The target is a bacterial four helix bundle protein.

Target sequence: MSQFRFEKLDVWHKAIELAEAVYKVSANFPQREIYGLTSQIRRAVVSVSSNIAEGNGRPSNKEYIRFIEIAYASLMEVVSQLFIAQKLNFITEVQLVELKNQANDIARMLSGLRRSLQDR

Starting binder: MPGPGSFSPAERRNLERGISSLERLIPLVAQAIRELEEMARAVERALASGRLSEGEAERFRRRIRADLRDVESDLEFYSSLYAQATRVREEMLQ

Predicted starting complex, target first:
């Protein structure tokens, strides 16, 4: 319980920080992307934090692991969309590297949490 | 939820960072809703001025409505997280 709560707080705030950062950079995308890349990346990044929160409320480790896996997949989608945004010159390479590093930190935390839940 | 002294200094800092990020994120999500609502109005103006056909306007309406549902759900989710996080912080101060 305390280990579970501590890990939740670490990955939780980082996922929210990533969502804030993605919302900020995607605000500068061309307006015609509101239905396209902007919508897609925002939906993916929100899915990261929502699945972390949903999994935390689950009574079994098996159920929690499922939400962690969905969060991880959503995080990979965010990274993919960031690469597309950089190729289209909507974000700079510096912004891409910063956001990718934030995503990598979350990915490592999700992997560690998944392993911890599997050993129990 | 957590009792007195159950949070380390690092955990307290992480909680405050998450709350601060939510305080900045929630207005950004709310602004995205307003932008979609403005776009819905722009679709109607384009229809009225002949820049869009009825079929084109209906396709845009459907997409905008779907996006609004998603973003409104996101706003509700983050607002709920904010309420939960601030309750935890209040409990820490007791």
């Amino acid at each position: 319980m305390s280990q579970f709560r501590f890990e939740k707080l670490d990955v939780w705030h980082k996922a929210i920080e990533l969502a804030e950062a993605v919302y900020k950079v995607s605000a500068n995308f061309p307006q015609r992307e509101i239905y396209g890349l902007t919508s897609q990346i925002r939906r993916a990044v929100v899915s990261v934090s929502s699945n972390i929160a949903e999994g935390n409320g689950r009574p079994s480790n098996k159920e929690y692991i499922r939400f962690i896996e969905i969060a991880y997949a959503s995080l990979m989608e965010v990274v993919s969309q960031l690469f597309i945004a950089q190729k289209l010159n909507f974000i700079t390479e510096v912004q891409l590297v910063e956001l990718k590093n934030q995503a990598n930190d979350i990915a490592r935390m999700l992997s560690g949490l998944r392993r911890s839940l599997q050993d129990r | 939820m957590p009792g007195p002294g159950s949070f380390s200094p690092a955990e307290r800092r992480n909680l405050e960072r998450g709350i601060s990020s939510l305080e900045r994120l929630i207005p950004l999500v709310a602004q995205a809703i307003r932008e979609l609502e403005e776009m819905a109005r722009a679709v109607e103006r384009a229809l009225a001025s002949g820049r869009l056909s009825e079929g084109e306007a209906e396709r845009f309406r459907r997409r905008i409505r779907a996006d609004l549902r998603d973003v409104e759900s996101d706003l509700e989710f983050y607002s709920s997280l904010y309420a939960q996080a601030t309750r935890v912080r209040e409990e820490m101060l007791q």

All structures and effects described here come from computation, not from experiment.

The first variant has alanine in place of both Ile33 and Arg63, aspartate in place of Glu37 and asparagine in place of Asp70. Of these binder residues, only Arg63 and Asp70 steadily touch the target, at Tyr35 and Arg43 respectively. Predicted binding is essentially unchanged, so the starting binder remains the baseline. Both contacts survive, suggesting that neither needs the original charge.

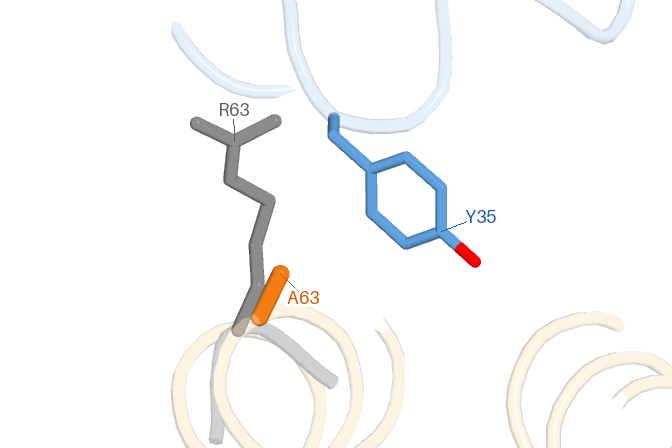
Alanine in place of Arg63 beside target Tyr35, with the old side chain gray, the new one orange and the target's residues blue. In every panel, a dashed line is a polar contact in that particular model; the text goes by what most predictions agree on, which may be fewer bonds.

Next comes alanine in place of Ser21, which lies against target Ile16 and Glu17 and hydrogen-bonds to Glu20. Predicted binding is improved, and this becomes the baseline. Alanine keeps the packing without the hydrogen bond; its methyl group probably suits both the binder's helix and the nonpolar Ile16 better than a hydroxyl does.

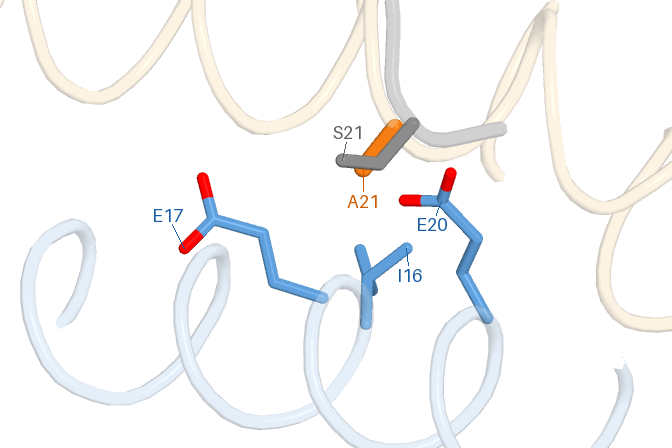
Alanine in place of Ser21, with target Ile16, Glu17 and Glu20.

Methionine in place of Tyr78 replaces a ring that rests on target Val46 and a hydroxyl that bonds to Ser49. The calculation strongly disfavors it. Methionine still reaches Val46, but the hydrogen bond goes, and binder Phe77 also loses Ser49. The rigid ring and its polar tip may together position the second helix.

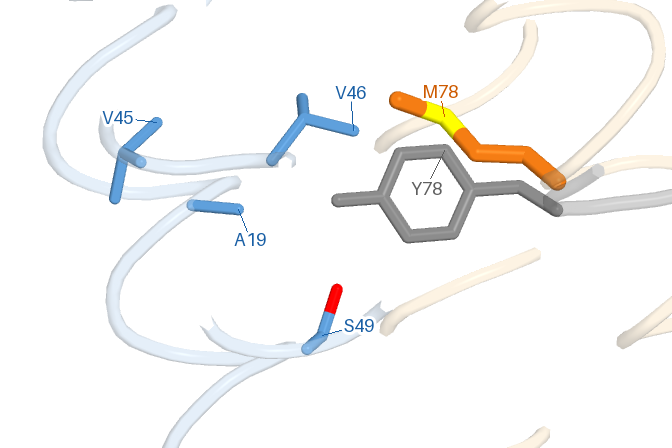
Methionine in place of Tyr78, with target Ala19, Val45, Val46 and Ser49.

Phenylalanine in place of Glu11, which touches target Phe6 and Leu9, comes with leucine in place of both Val29, on target Tyr23, and Met39, on target Ile34 and Tyr35. Predicted binding is greatly reduced. All three positions keep their partners, but binder Leu15 and Leu81 lose target Trp12. That loss may contribute, though no single mutation can be blamed.

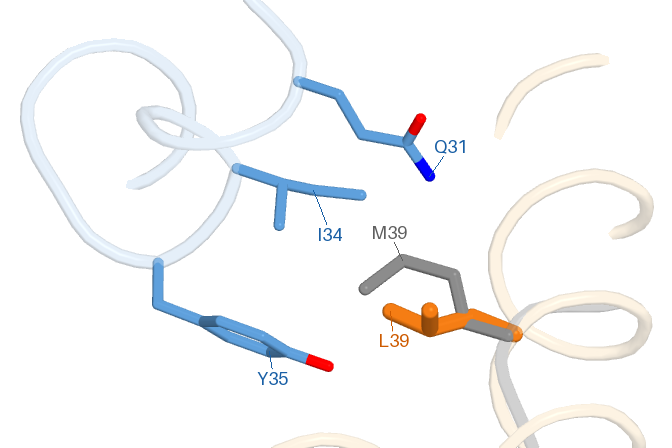
Leucine in place of Met39, with target Gln31, Ile34 and Tyr35.

Another variant combines tyrosine in place of Ala32, valine in place of Arg63, asparagine in place of Phe77 and lysine in place of Leu81. On the target, the alanine grazes Tyr23 and Arg42, the arginine meets Tyr35, the phenylalanine covers Ser49, Ser50 and Ala53, and the leucine touches Trp12. The set is disfavored by the calculation. Tyr32 gains packing against target Tyr23, Ile34 and Arg42, but Asn77 has no lasting partner, and the lost aromatic cover may outweigh the gain.

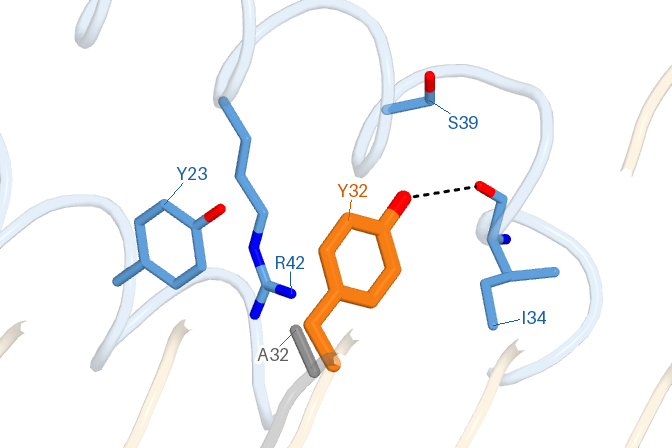
Tyrosine in place of Ala32, with target Tyr23, Ile34, Ser39 and Arg42.

Lysine in place of Glu11 and glycine in place of Asn14 alter residues that together touch target Phe6, Leu9, Asp10 and His13. With them come glutamine in place of Leu22, on target Trp12 and Ile16, and isoleucine in place of Gln84, on target Phe4. Predicted binding is sharply reduced, and no reliable complex emerges. Glycine may loosen the helix, and glutamine brings a polar group to a nonpolar patch.

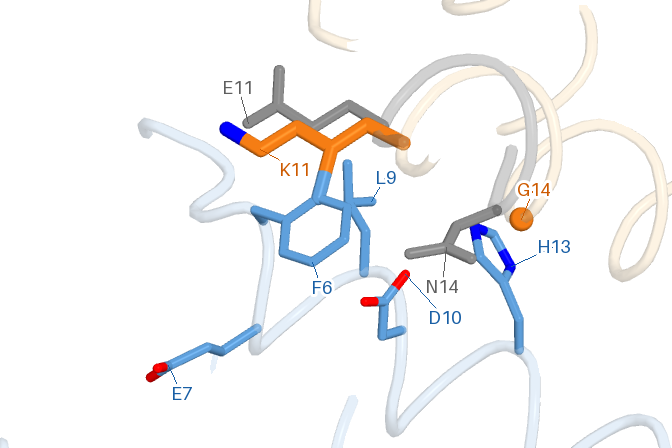
Glycine in place of Asn14 and lysine in place of Glu11, with target Phe6, Leu9, Asp10 and His13.

Histidine in place of Asn14, which meets target Leu9, Asp10 and His13, is tried with threonine in place of Ile64, on target Tyr35, and lysine in place of Asp70, on target Arg43. The calculation favors this variant, and all three mutations enter the baseline. His14 adds a hydrogen bond to target His13, and Thr64 adds one to Tyr35. These may outweigh having Lys70 near the like-charged Arg43.

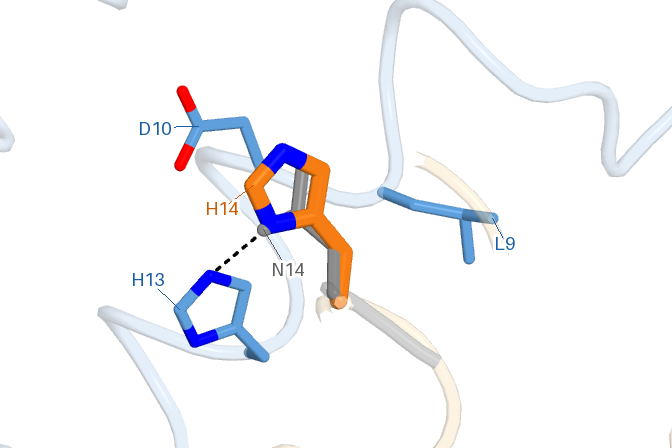
Histidine in place of Asn14, with target Leu9, Asp10 and His13.

Arginine in place of His14 and isoleucine in place of Thr64 change both of those hydrogen-bonding residues. They come with asparagine in place of Leu25, which sits among target Ala19, Glu20 and Tyr23, and leucine in place of Asp67, which forms a salt bridge with target Arg43. Predicted binding is much reduced, with no dependable placement of the binder. Losing central nonpolar packing along with polar partners is a plausible cause.

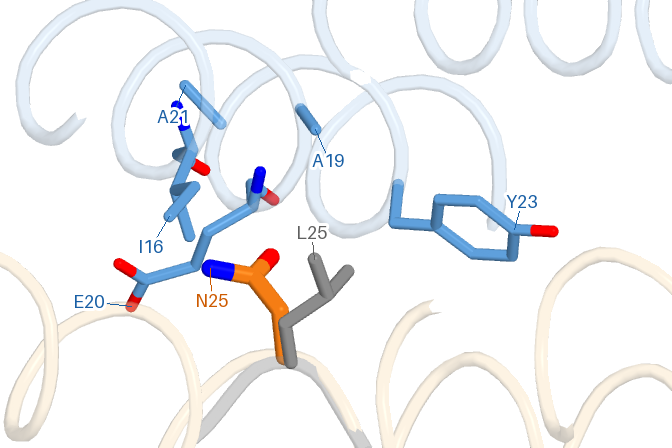
Asparagine in place of Leu25, laid onto the baseline pose, with target Ala19, Glu20 and Tyr23.

The next variant has methionine in place of Phe7, leucine in place of Met39, isoleucine in place of Asp74 and tryptophan in place of Leu81. The old residues touch, in order, target Leu9; Gln31, Ile34 and Tyr35; Val46; and Trp12. It is strongly disfavored by the calculation. The binder shifts, with Trp81 now against target Phe4, Phe6 and Glu7, and His14 leaving target Leu9 and Asp10. The large indole may not fit where leucine sat, though it is not tested alone.

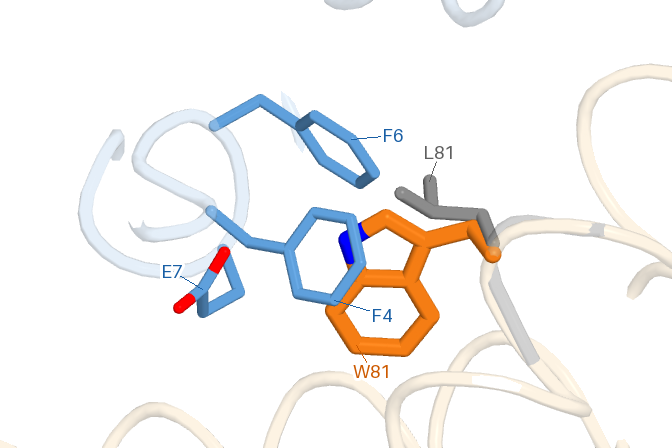
Tryptophan in place of Leu81, with the old binder laid onto the new pose beside target Phe4, Phe6 and Glu7.

Tyrosine in place of Phe7 adds a hydroxyl to a loop residue resting on target Leu9. Predicted binding is about the same, and the baseline stays. The ring keeps its contact, and the hydroxyl apparently adds little.

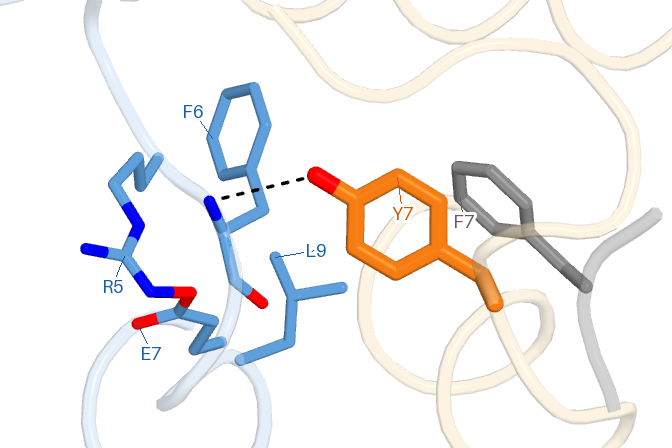
Tyrosine in place of Phe7, with target Arg5, Phe6, Glu7 and Leu9.

Arginine in place of Glu35 reverses the charge of a binder residue that only brushes target Ile34 and Arg42. The calculation shows no clear preference, so glutamate stays. Arginine hydrogen-bonds to the backbone of target Ala27, while binder Met39 loses target Tyr35; gains and losses may cancel.

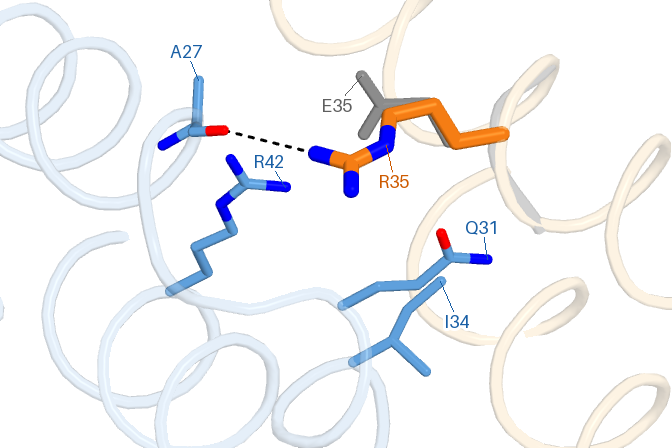
Arginine in place of Glu35, with target Ala27, Gln31, Ile34 and Arg42.

Methionine in place of Phe7, now alone, removes the ring from target Leu9. This leaves predicted binding practically unchanged and is not kept. Methionine makes only a glancing contact, suggesting that close packing here contributes little.

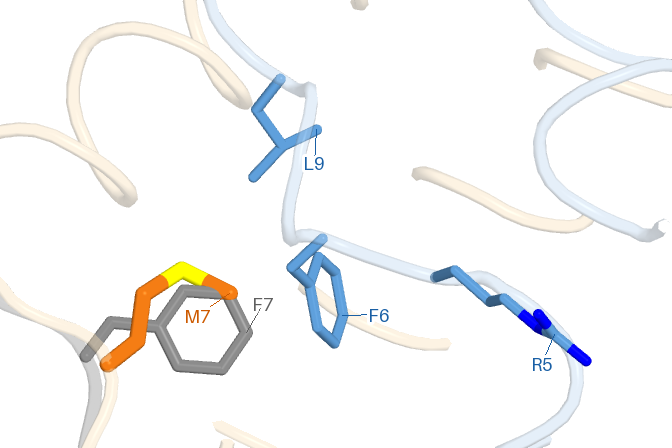
Methionine in place of Phe7, with target Arg5, Phe6 and Leu9.

Asparagine in place of Phe7 and leucine in place of Glu11 alter the contacts around target Phe6 and Leu9. The variant also has leucine in place of Ala21, against target Ile16 and Glu17, and lysine in place of Arg24, salt-bridged to target Glu20. Predicted binding is greatly reduced, and the modelled complex is too uncertain to read. Crowding at binder position 21, where serine and alanine both fit, is one possibility.

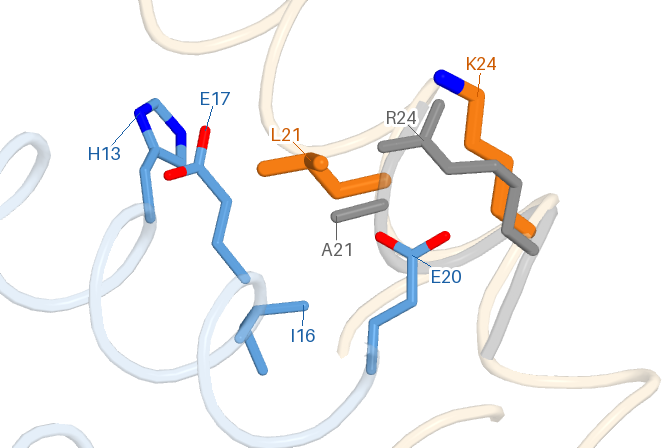
Leucine in place of Ala21 and lysine in place of Arg24, with target His13, Ile16, Glu17 and Glu20.

Leucine goes in place of both Phe7, on target Leu9, and Met39, on target Gln31, Ile34 and Tyr35. Alongside are valine in place of Leu28, on target Tyr23 and Lys24, and glutamate in place of Arg63, which touches target Tyr35 and bonds to its backbone. Predicted binding is little changed, and the baseline stands. Leu39 keeps only Ile34, but new polar links from binder Asp67 and Asp74 may compensate.

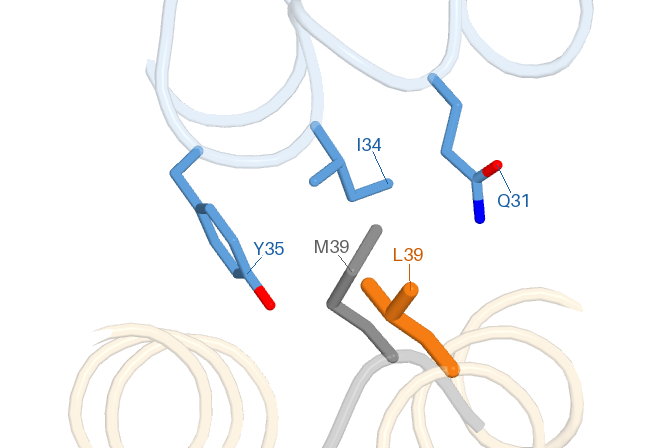
Leucine in place of Met39, with target Gln31, Ile34 and Tyr35.

Glutamate in place of Phe7 joins phenylalanine in place of Leu15, threonine in place of Arg24 and serine in place of Asp74. The old residues contact, in order, target Leu9; Leu9 and Trp12; Glu20; and Val46. The calculation heavily disfavors the combination and gives no trustworthy pose. Extra bulk beside Trp12 and removal of the salt bridge to Glu20 could both contribute.

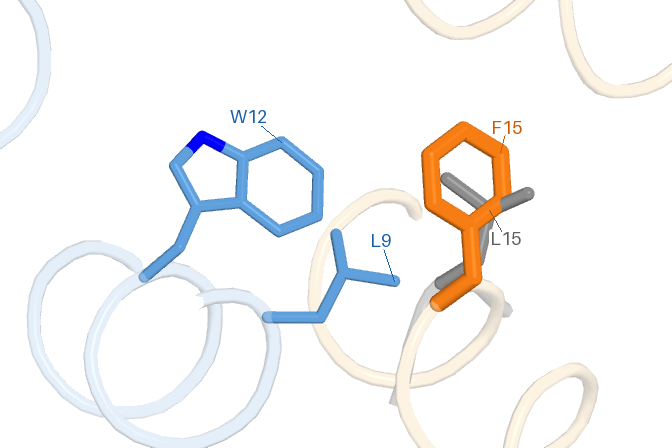
Phenylalanine in place of Leu15, laid onto the baseline pose, with target Leu9 and Trp12.

Asparagine in place of His14 restores the original residue where histidine touches target Leu9 and Asp10 and bonds to His13. Predicted binding is effectively unchanged, and histidine stays. Asparagine now makes the same contacts, including the hydrogen bond, so the earlier gain probably does not depend on histidine.

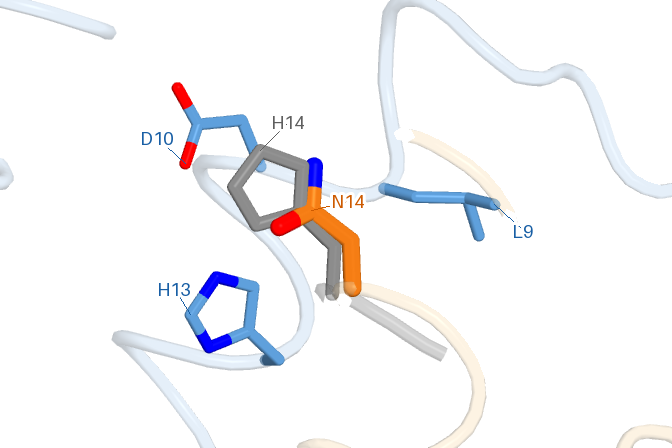
Asparagine in place of His14, with target Leu9, Asp10 and His13.

Leucine in place of Met1 and glutamate in place of Ala10 change residues without a regular target partner. With them come isoleucine in place of Met39, on target Gln31, Ile34 and Tyr35, and glutamate in place of Asp67, salt-bridged to target Arg43. Predicted binding is improved, and all four are carried forward. Glu67 keeps the bridge and adds a hydrogen bond to target Ser39, plausibly through its longer reach. Glu10 meets target Phe6, and binder Ser6, Phe7 and Glu11 engage target Arg5, so either end of the interface could be responsible.

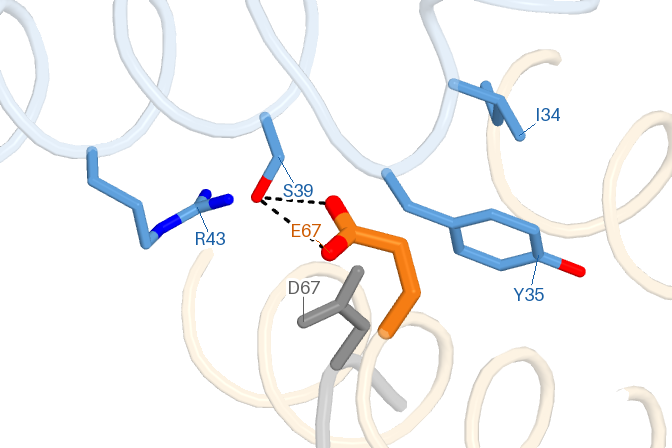
Glutamate in place of Asp67, with target Ile34, Tyr35, Ser39 and Arg43.

Tyrosine in place of Leu25, among target Ala19, Glu20 and Tyr23, accompanies isoleucine in place of Leu36, on target Ile34. The variant also has aspartate in place of Lys70, on target Arg43, and methionine in place of Asp74, which bonds to target Tyr23 and Arg43 and touches Val46. It is strongly disfavored by the calculation, and the binder's position becomes uncertain. Tyrosine may be too large for its site, and methionine cannot replace aspartate's polar links.

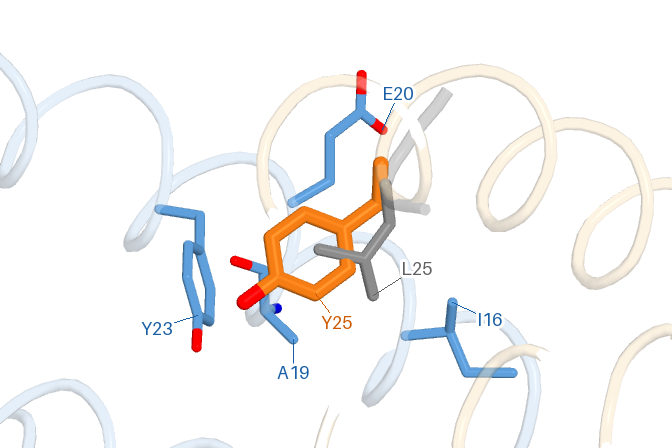
Tyrosine in place of Leu25, laid onto the baseline pose, with target Ile16, Ala19, Glu20 and Tyr23.

Tryptophan in place of Phe7, on target Arg5 and Leu9, comes with leucine in place of Arg63, on target Tyr35, and asparagine in place of Ser80, which has no consistent contact. Predicted binding is roughly unchanged, so none is kept. Trp7 retains Leu9 and Leu63 retains Tyr35, again suggesting that both binder positions are tolerant.

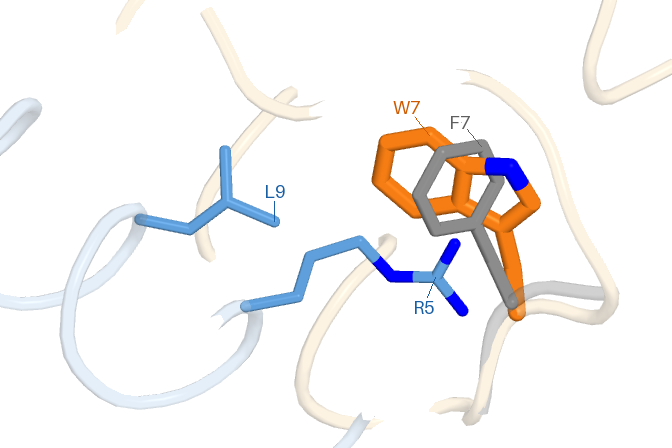
Tryptophan in place of Phe7, with target Arg5 and Leu9.

The best design carries Leu1, Glu10, His14, Ala21, Ile39, Thr64, Glu67 and Lys70. Its predicted binding is greatly improved over the start, and its interface is modelled with confidence.

Final binder: LPGPGSFSPEERRHLERGISALERLIPLVAQAIRELEEIARAVERALASGRLSEGEAERFRRRTRAELRKVESDLEFYSSLYAQATRVREEMLQ

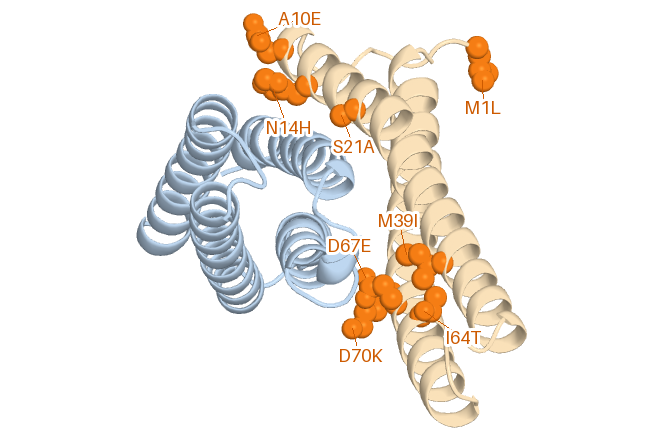
The final complex, with the target pale blue, the binder pale orange and the side chains that differ from the start as orange spheres.

The predictions favor a binder that lays nonpolar side chains along target Trp12, Ile16, Ala19 and Tyr23, here Leu15, Leu22, Leu25, Val29 and Leu81, with a small alanine at position 21. On the second helix they favor Tyr78 and probably Phe77, covering target Val46, Ser49, Ser50 and Ala53. Only the preferences for Ala21 and Tyr78 rest on single mutations; the others are inferred from contacts and combined changes.

Around this core, the favored design offers matched polar partners: Arg24 for target Glu20, histidine or asparagine at 14 for target His13, Thr64 for target Tyr35, and acidic residues at 67 and 74 for target Arg43, Ser39 and Tyr23. Binder positions 7 and 63 accept varied side chains with little predicted effect. The calculations argue against trading Tyr78 for methionine and, less directly, against added bulk at 15, 21, 25 or 81, polar residues at 22, 25 or 77, and removing the salt bridges to target Glu20 and Arg43.